The starting design was a nanobody directed against a META domain-containing protein from Corynebacterium, and it had no well-defined predicted position on that target. All structures and binding effects described here were computed, not measured.

Target sequence: MSDTSPDSPTDSPTDFTGTWVDPDGKGYLSFDGDGGITGSDACNGITTTYSVDGTTATVEPFPTTMMACGDGWSQWLLGVSTVELGDGALTVLGRDGEELGTLVPGSEPGDKPE

Starting nanobody: QVQLVESGGGLVQAGGSLRLSCAASGSTSIVFNMGWYRQAPGKERELVAAIYFDGTTSYADSVKGRFTISRDNAKNTVYLQMNSLKPEDTAVYYCNFLFAEERGGLYYFDAYWGKGTPVTVSS

Predicted starting complex, target first:
Amino acid sequence: MSDTSPDSPTDSPTDFTGTWVDPDGKGYLSFDGDGGITGSDACNGITTTYSVDGTTATVEPFPTTMMACGDGWSQWLLGVSTVELGDGALTVLGRDGEELGTLVPGSEPGDKPE
Amino acid sequence: QVQLVESGGGLVQAGGSLRLSCAASGSTSIVFNMGWYRQAPGKERELVAAIYFDGTTSYADSVKGRFTISRDNAKNTVYLQMNSLKPEDTAVYYCNFLFAEERGGLYYFDAYWGKGTPVTVSS
Repeated sequence: MSDTSPDSPTDSPTDFTGTWVDPDGKGYLSFDGDGGITGSDACNGITTTYSVDGTTATVEPFPTTMMACGDGWSQWLLGVSTVELGDGALTVLGRDGEELGTLVPGSEPGDKPE
Repeated sequence: QVQLVESGGGLVQAGGSLRLSCAASGSTSIVFNMGWYRQAPGKERELVAAIYFDGTTSYADSVKGRFTISRDNAKNTVYLQMNSLKPEDTAVYYCNFLFAEERGGLYYFDAYWGKGTPVTVSS
């Protein structure tokens, strides 16, 4: 059972796997490549799942904490319903299909000081 | 179930003012956060202002000092007072409500968006 699954090394062009960050804040989503998402709007943790159809991933509704934030708060990210992969970025869409914001490849905040 | 009703957009001359409002209808429970986003043609939607349940606010740098967000807790209504408007403020403005529902000691968030209200600032 090798390489029949679109796992990490062979599925880069249309792969949601990895960490995607808000360029205007500290929010992020990390896709584990196996249907799991972790992330944060900067203050509140996100743990949920996703399913893929083409270049679209649908994000399951998720519980989180009710903490207020200061700088870097990507509050709109808590409303994520779908994401569209294109041009090396994720377009984040809300329940009505409206664009909420964009996430770009990056590292989890506080995860990789270099 | 939840519907957001926006009003107050329109055409205004540069230097002028508009006041947007957005109310949640449908007898919703607790509104956690309320905010305004805008999207100009050819640009990504951006957060303009947000007001938290405790009254804390945040603003995009481009509007700070000119726009004021406020809320009426009894009516689940958010307002955006826009003063000293500039042509670059031209956009469709969308309200966003983030609702919190507690179940079993956890909070589930759901977001609702208004349909948008166009604002055009002419010189």

Residues are numbered sequentially along each chain, without an antibody numbering scheme. Mutations always refer to the binder, and each step was compared with the parent sequence, the best design up to that point.

The first step combined N33Y and M34L in CDR1 with Y107V and Y108M in CDR3, and our model estimated that it diminished binding. Two aromatic rings in CDR3 gave way to aliphatic side chains, but neither design docked reliably, so no contact could explain the decline.

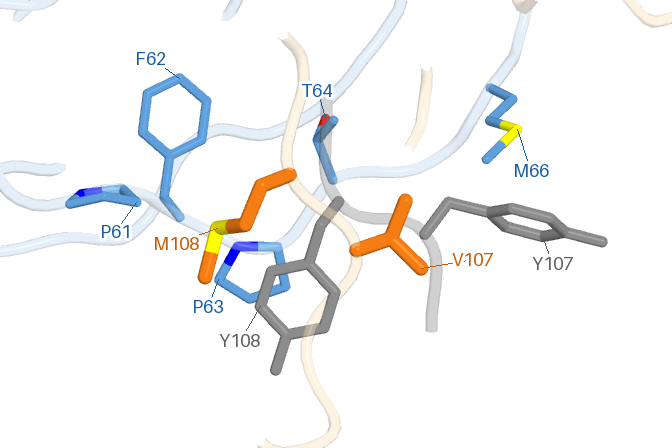
Y107V and Y108M beside target residues P61 to T64 and M66, with old side chains in gray, new ones in orange and the target's residues in blue. The close-ups each come from a single predicted structure, whose polar contacts are dashed; a bond that most other predictions lack is treated as absent in the text.

The next variant carried L98A, L106T, Y108A and F109M, and its predicted affinity decreased relative to the parent. All four mutations trimmed bulky hydrophobic side chains in CDR3. The binder again found no settled position, and the starting sequence remained the parent.

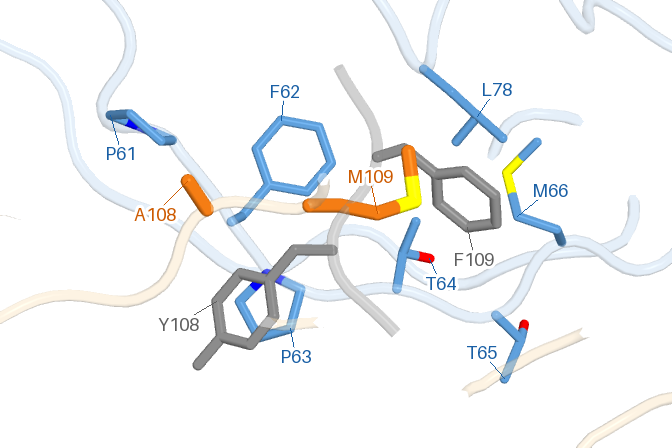
F109M and Y108A with target residues P61 to M66 and L78.

The Y112A variant was predicted to bind less strongly. It removed an aromatic ring from the end of CDR3, but with no dependable complex before or after, the cause was unclear. It was discarded.

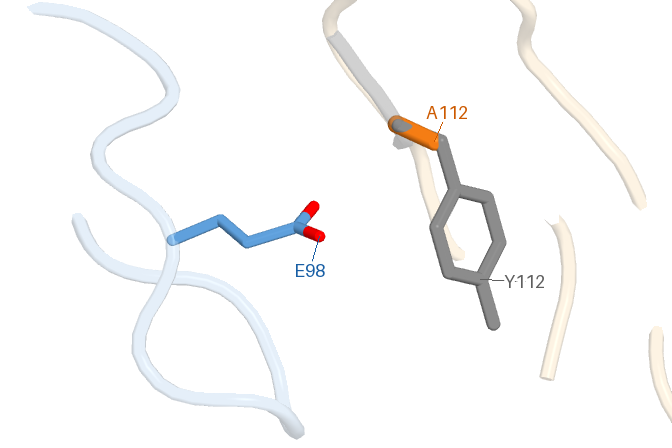
Y112A near target E98, with the old binder laid onto the new pose.

Together, I30L, Y52A, Y107F and F109Y likely favored complex formation in the model. A defined binding mode appeared, in which the binder's Y109 rested against target T64 and L78, and its F107 grazed target F62 and P63. In CDR2, the small A52 met target A68, while L30 in CDR1 made no lasting contact. These largely nonpolar pairings suggested a hydrophobic docking surface, although no single mutation could be credited. All four entered the parent sequence.

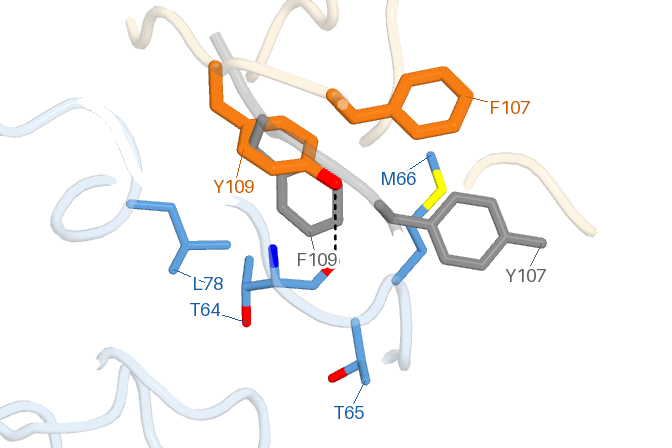
F109Y and Y107F with target T64, T65, M66 and L78.

For E101D in CDR3, our model estimated a steep loss of binding. The binder's E101 had formed a salt bridge with target R95, and the variant could no longer be placed reliably. Aspartate keeps the charge but is one methylene shorter, so it may have lacked the reach. E101 was retained.

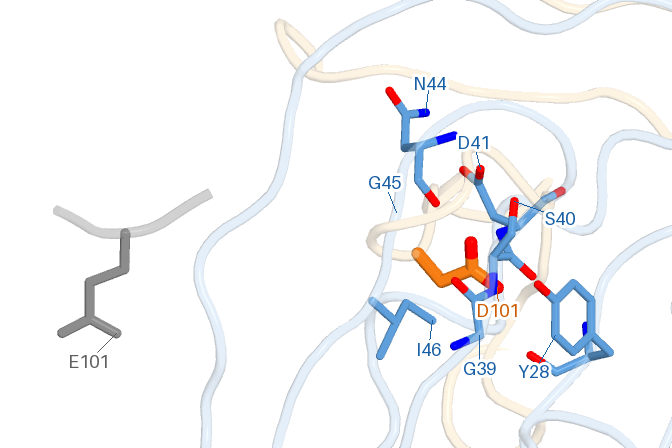
E101D laid onto the earlier design's pose, with target Y28, G39 to D41 and N44 to I46.

With Y109F, predicted affinity roughly matched that of the parent. The binder's phenylalanine kept the contacts with target T64 and L78 and added M66, while binder N33 gained a hydrogen bond to target Q75. The ring therefore seemed to matter more than its hydroxyl group. With no clear gain, tyrosine stayed.

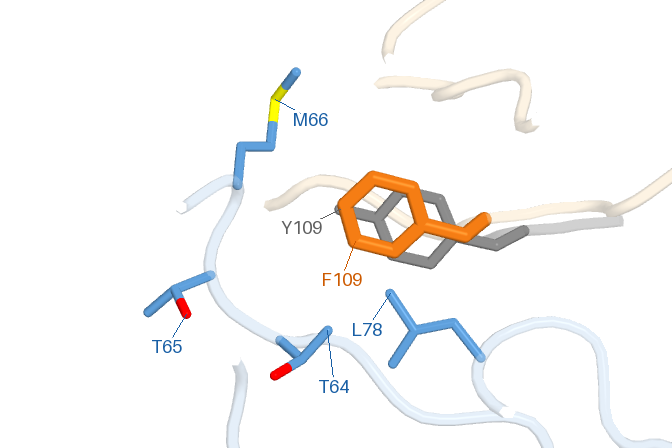
Y109F with target T64, T65, M66 and L78.

The F97L variant was expected to bind about as strongly as the parent. Neither side chain at this CDR3 position touched the target consistently, which may explain why the swap was tolerated. The parent was unchanged.

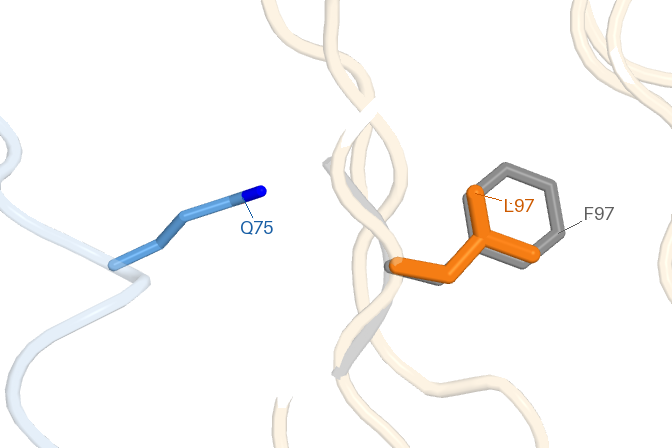
F97L with target Q75.

The combination of N33L, Y108R, Y109W and D110E was predicted to disfavor complex formation severely. In the parent, binder N33 lay against target W73 and Q75, Y108 against target P61, and Y109 against target T64 and L78, while binder D110 formed a salt bridge with target R95. The variant lost its defined position and was dropped. Altering several contacting side chains at once left the responsible mutation unidentified.

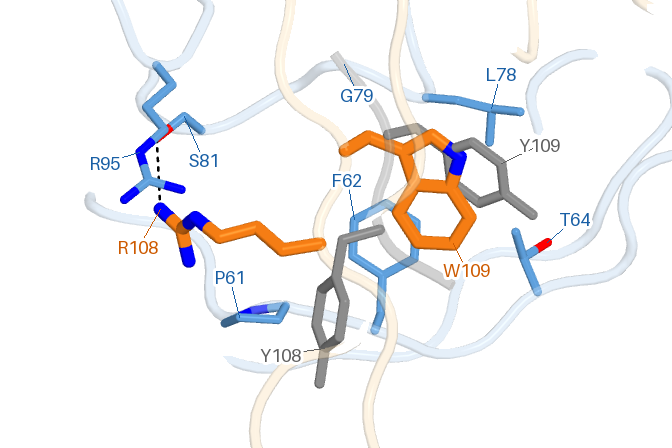
Y109W and Y108R with target P61, F62, T64, L78, G79, S81 and R95.

When R103F, Y109W and Y112S were introduced, our model estimated much weaker binding, and again no reliable complex formed. Binder R103 had made no steady contact, and Y112 had only brushed target D96 and E98. Suspicion thus fell on the larger tryptophan, which may have fitted poorly against target T64 and L78, though it was never tested alone. None was kept.

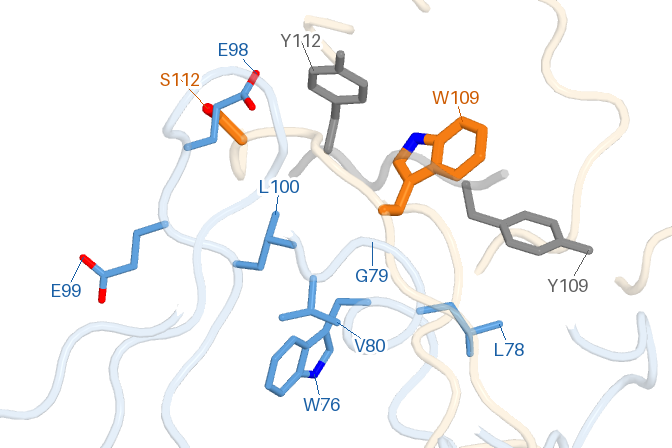
Y109W and Y112S laid onto the earlier design's pose, with target W76, L78 to V80 and E98 to L100.

The following variant carried N96S, L98Q, Y109F and Y112F, and its predicted affinity fell far below the parent's. With the binding mode went the hydrogen bond from binder N96 to target Q75 and the packing of binder L98 against target L78. Y109F had been harmless alone, which pointed to the other mutations or their combination. Polar glutamine, for instance, would be a poor partner for a leucine. The parent stood.

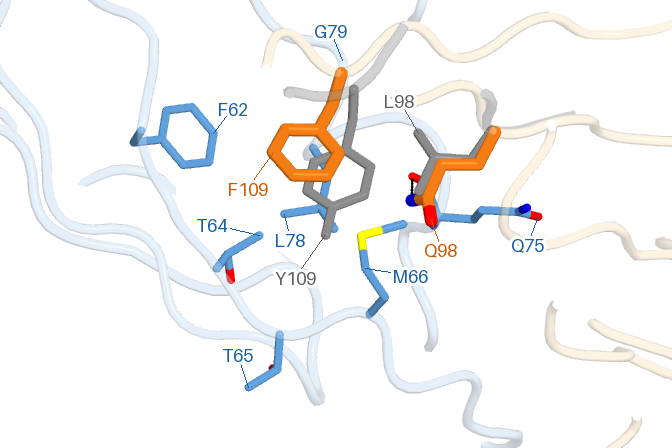
Y109F and L98Q with target F62, T64 to M66, Q75, L78 and G79.

The M34S variant was predicted to bind more strongly. The binder's methionine had only grazed target Q75, and serine made no steady contact, but the nanobody shifted. Its F32 gained target W73, and its F53 gained target M67 and A68. In exchange, binder A50 and A52 left target W73 and A68, respectively, and binder N96 lost its hydrogen bond to target Q75. The smaller residue apparently acted indirectly, letting two aromatic rings settle onto nonpolar surface. M34S joined the parent sequence.

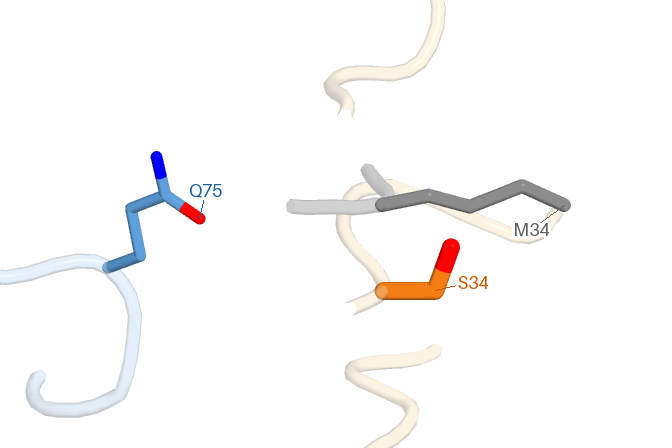
M34S with target Q75.

In the model, making F32W, F107Y and Y109E together strongly disfavored complex formation, and the variant, which had no settled position, was rejected. Binder F32 had contacted target M66, W73 and L78. Binder F107 had lain on target M66 and shared a main-chain hydrogen bond with T64, while binder Y109 had packed against target T64 and L78 and hydrogen-bonded to the T65 backbone. Added bulk, a hydroxyl group or a charge could each have disturbed this mostly hydrophobic patch.

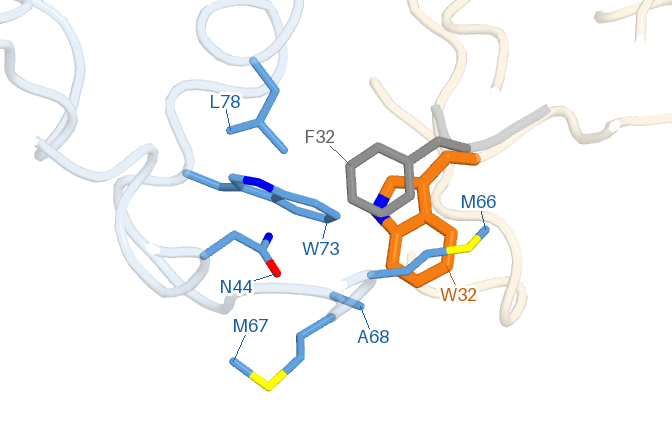
F32W laid onto the earlier design's pose, with target N44, M66 to A68, W73 and L78.

For F32L, N33G, S34R and F53N, our model estimated a large drop in binding. Binder L32 kept target M66 but lost W73 and L78, and binder N53 merely brushed M66, where phenylalanine had covered target M66 to A68. Binder G33 only skimmed the surface. As the nanobody shifted, its R34 and N96 formed hydrogen bonds with target Q75, but its F107 lost the main-chain bond to target T64. The new contacts seemingly could not make up for those lost, and the parent was kept.

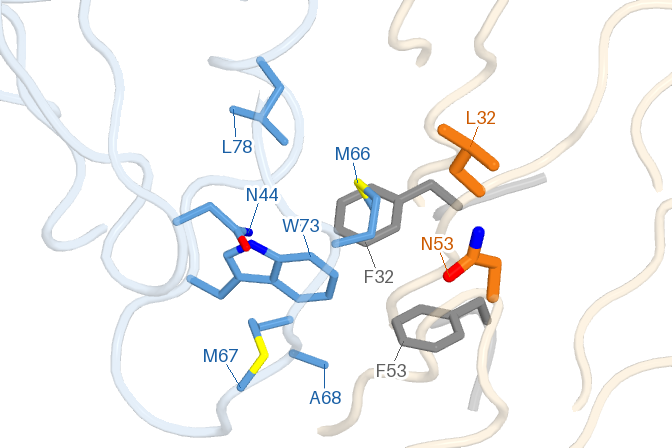
F32L and F53N with target N44, M66 to A68, W73 and L78.

The next variant carried N33A, T56S and S58K, and its predicted affinity rose far above the parent's. In CDR2, binder S58 had scarcely reached target Q75, whereas the longer lysine hydrogen-bonded to the backbone of target W73. Binder F53 also gained W73, and S56 newly grazed it, while A33 made lighter contact with target Q75 than asparagine had. A closer grip around W73 was a plausible cause, though the mutations were not separated. All three were carried forward.

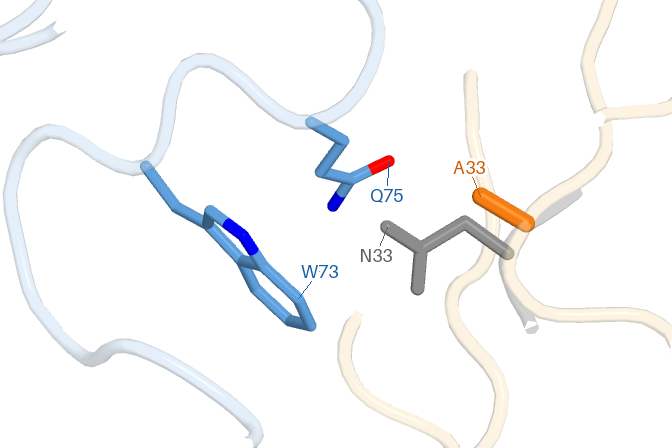
N33A with target W73 and Q75.

The variant with F32G, F53W, L98I and Y108N was expected to bind far less strongly, and it was discarded. Binder F32 had contacted target M66, W73, Q75 and L78, and binder F53 had covered target M66 to A68 and W73. Binder L98 had met target W76, and binder Y108 had lain along target P61 to P63. Removing two rings and reshaping the other two side chains presumably cost too much packing, as no defined complex remained.

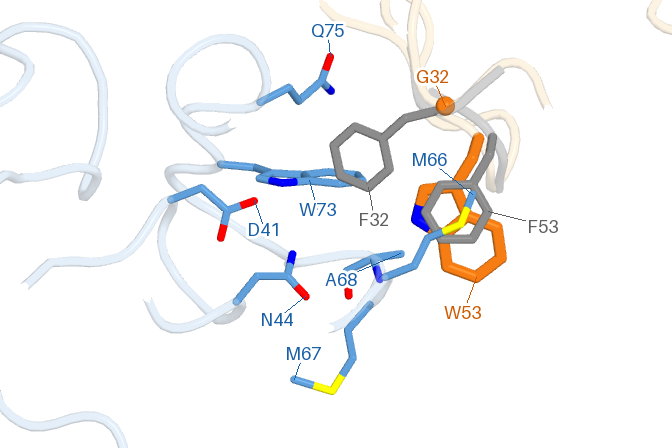
F53W and F32G laid onto the earlier design's pose, with target D41, N44, M66 to A68, W73 and Q75.

Combining L30N, F53V and F107D was predicted to disfavor complex formation to a large degree. All three original side chains had packed against target M66. Afterward, binder N30 had no steady contact, V53 and D107 touched only lightly, and the main-chain bond to target T64 was gone. The nanobody shifted, breaking its R45 salt bridge with target E98 and bringing its R103 near the like-charged target R95. Smaller or polar residues appeared to suit the methionine poorly, and the parent stayed.

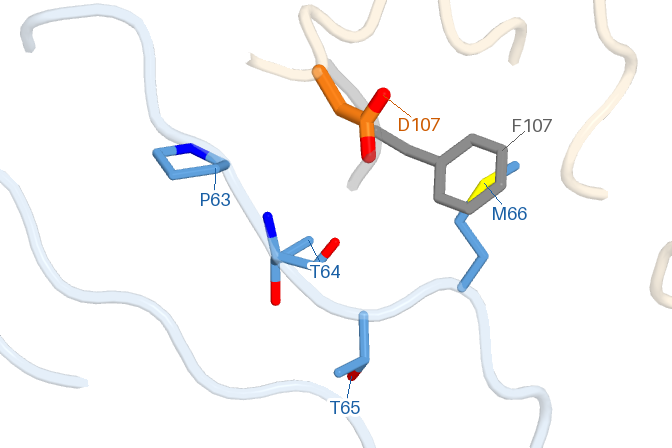
F107D with target P63 to M66.

For F107L alone, our model estimated sharply diminished binding. The binder's phenylalanine had lain on target M66 while its main chain bonded to target T64, and the leucine variant had no reliable position. Hydrophobicity alone was evidently insufficient. The flat ring may have held the loop in place for that hydrogen bond, and F107 was retained.

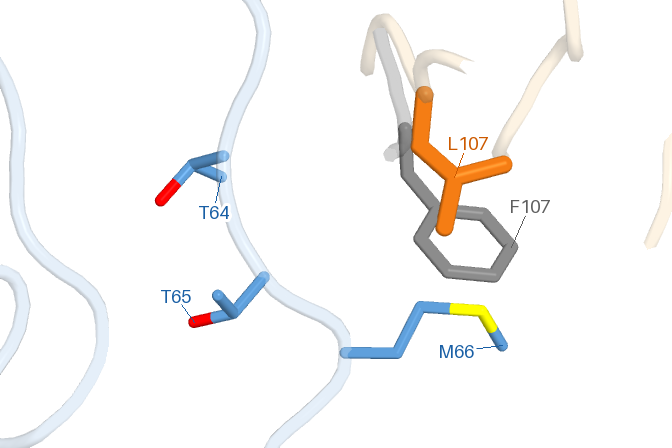
F107L with target T64, T65 and M66.

The best design overall therefore carried I30L, N33A, M34S, Y52A, T56S, S58K, Y107F and F109Y. It had a well-defined computed interface and was predicted to bind far better than the starting nanobody.

Final nanobody: QVQLVESGGGLVQAGGSLRLSCAASGSTSLVFASGWYRQAPGKERELVAAIAFDGSTKYADSVKGRFTISRDNAKNTVYLQMNSLKPEDTAVYYCNFLFAEERGGLFYYDAYWGKGTPVTVSS

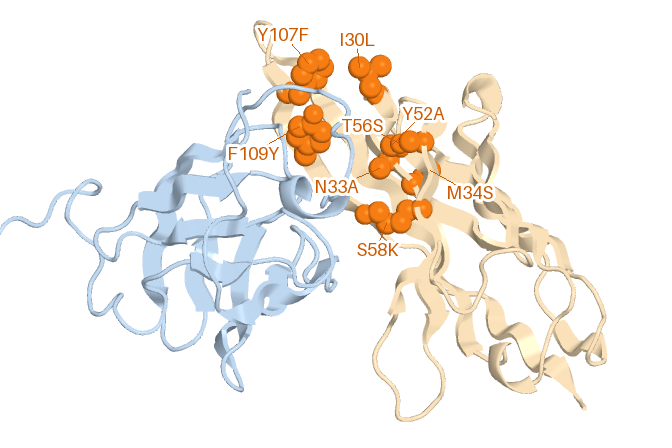
The final complex, with the target in pale blue, the binder in pale orange and side chains that differ from the start as orange spheres.

The predictions favored a binder that covered the target's loop from P61 to A68, together with W73 and L78, with nonpolar side chains. Target M66 was central, contacted by binder L30, F32, F53, A100 and F107. Phenylalanine was preferred at binder position 107, and the best design also kept it at 32 and 53. Binder L106 and Y108 lined the same loop, and position 109 accepted tyrosine or phenylalanine when tested alone. Small residues suited binder position 34 and accompanied gains at 33 and 52.

Polar contacts completed the modelled interface. Binder F107, Y109 and K58 hydrogen-bonded to the target backbone at T64, T65 and W73, respectively, while binder D110 and R45 paired with target R95 and E98. The predictions argued against shortening binder E101 or replacing F107, even with leucine. Less directly, since these mutations came in groups, they also argued against tryptophan at binder positions 32, 53 or 109, and against small, polar or charged replacements for the rings on the target's hydrophobic patch.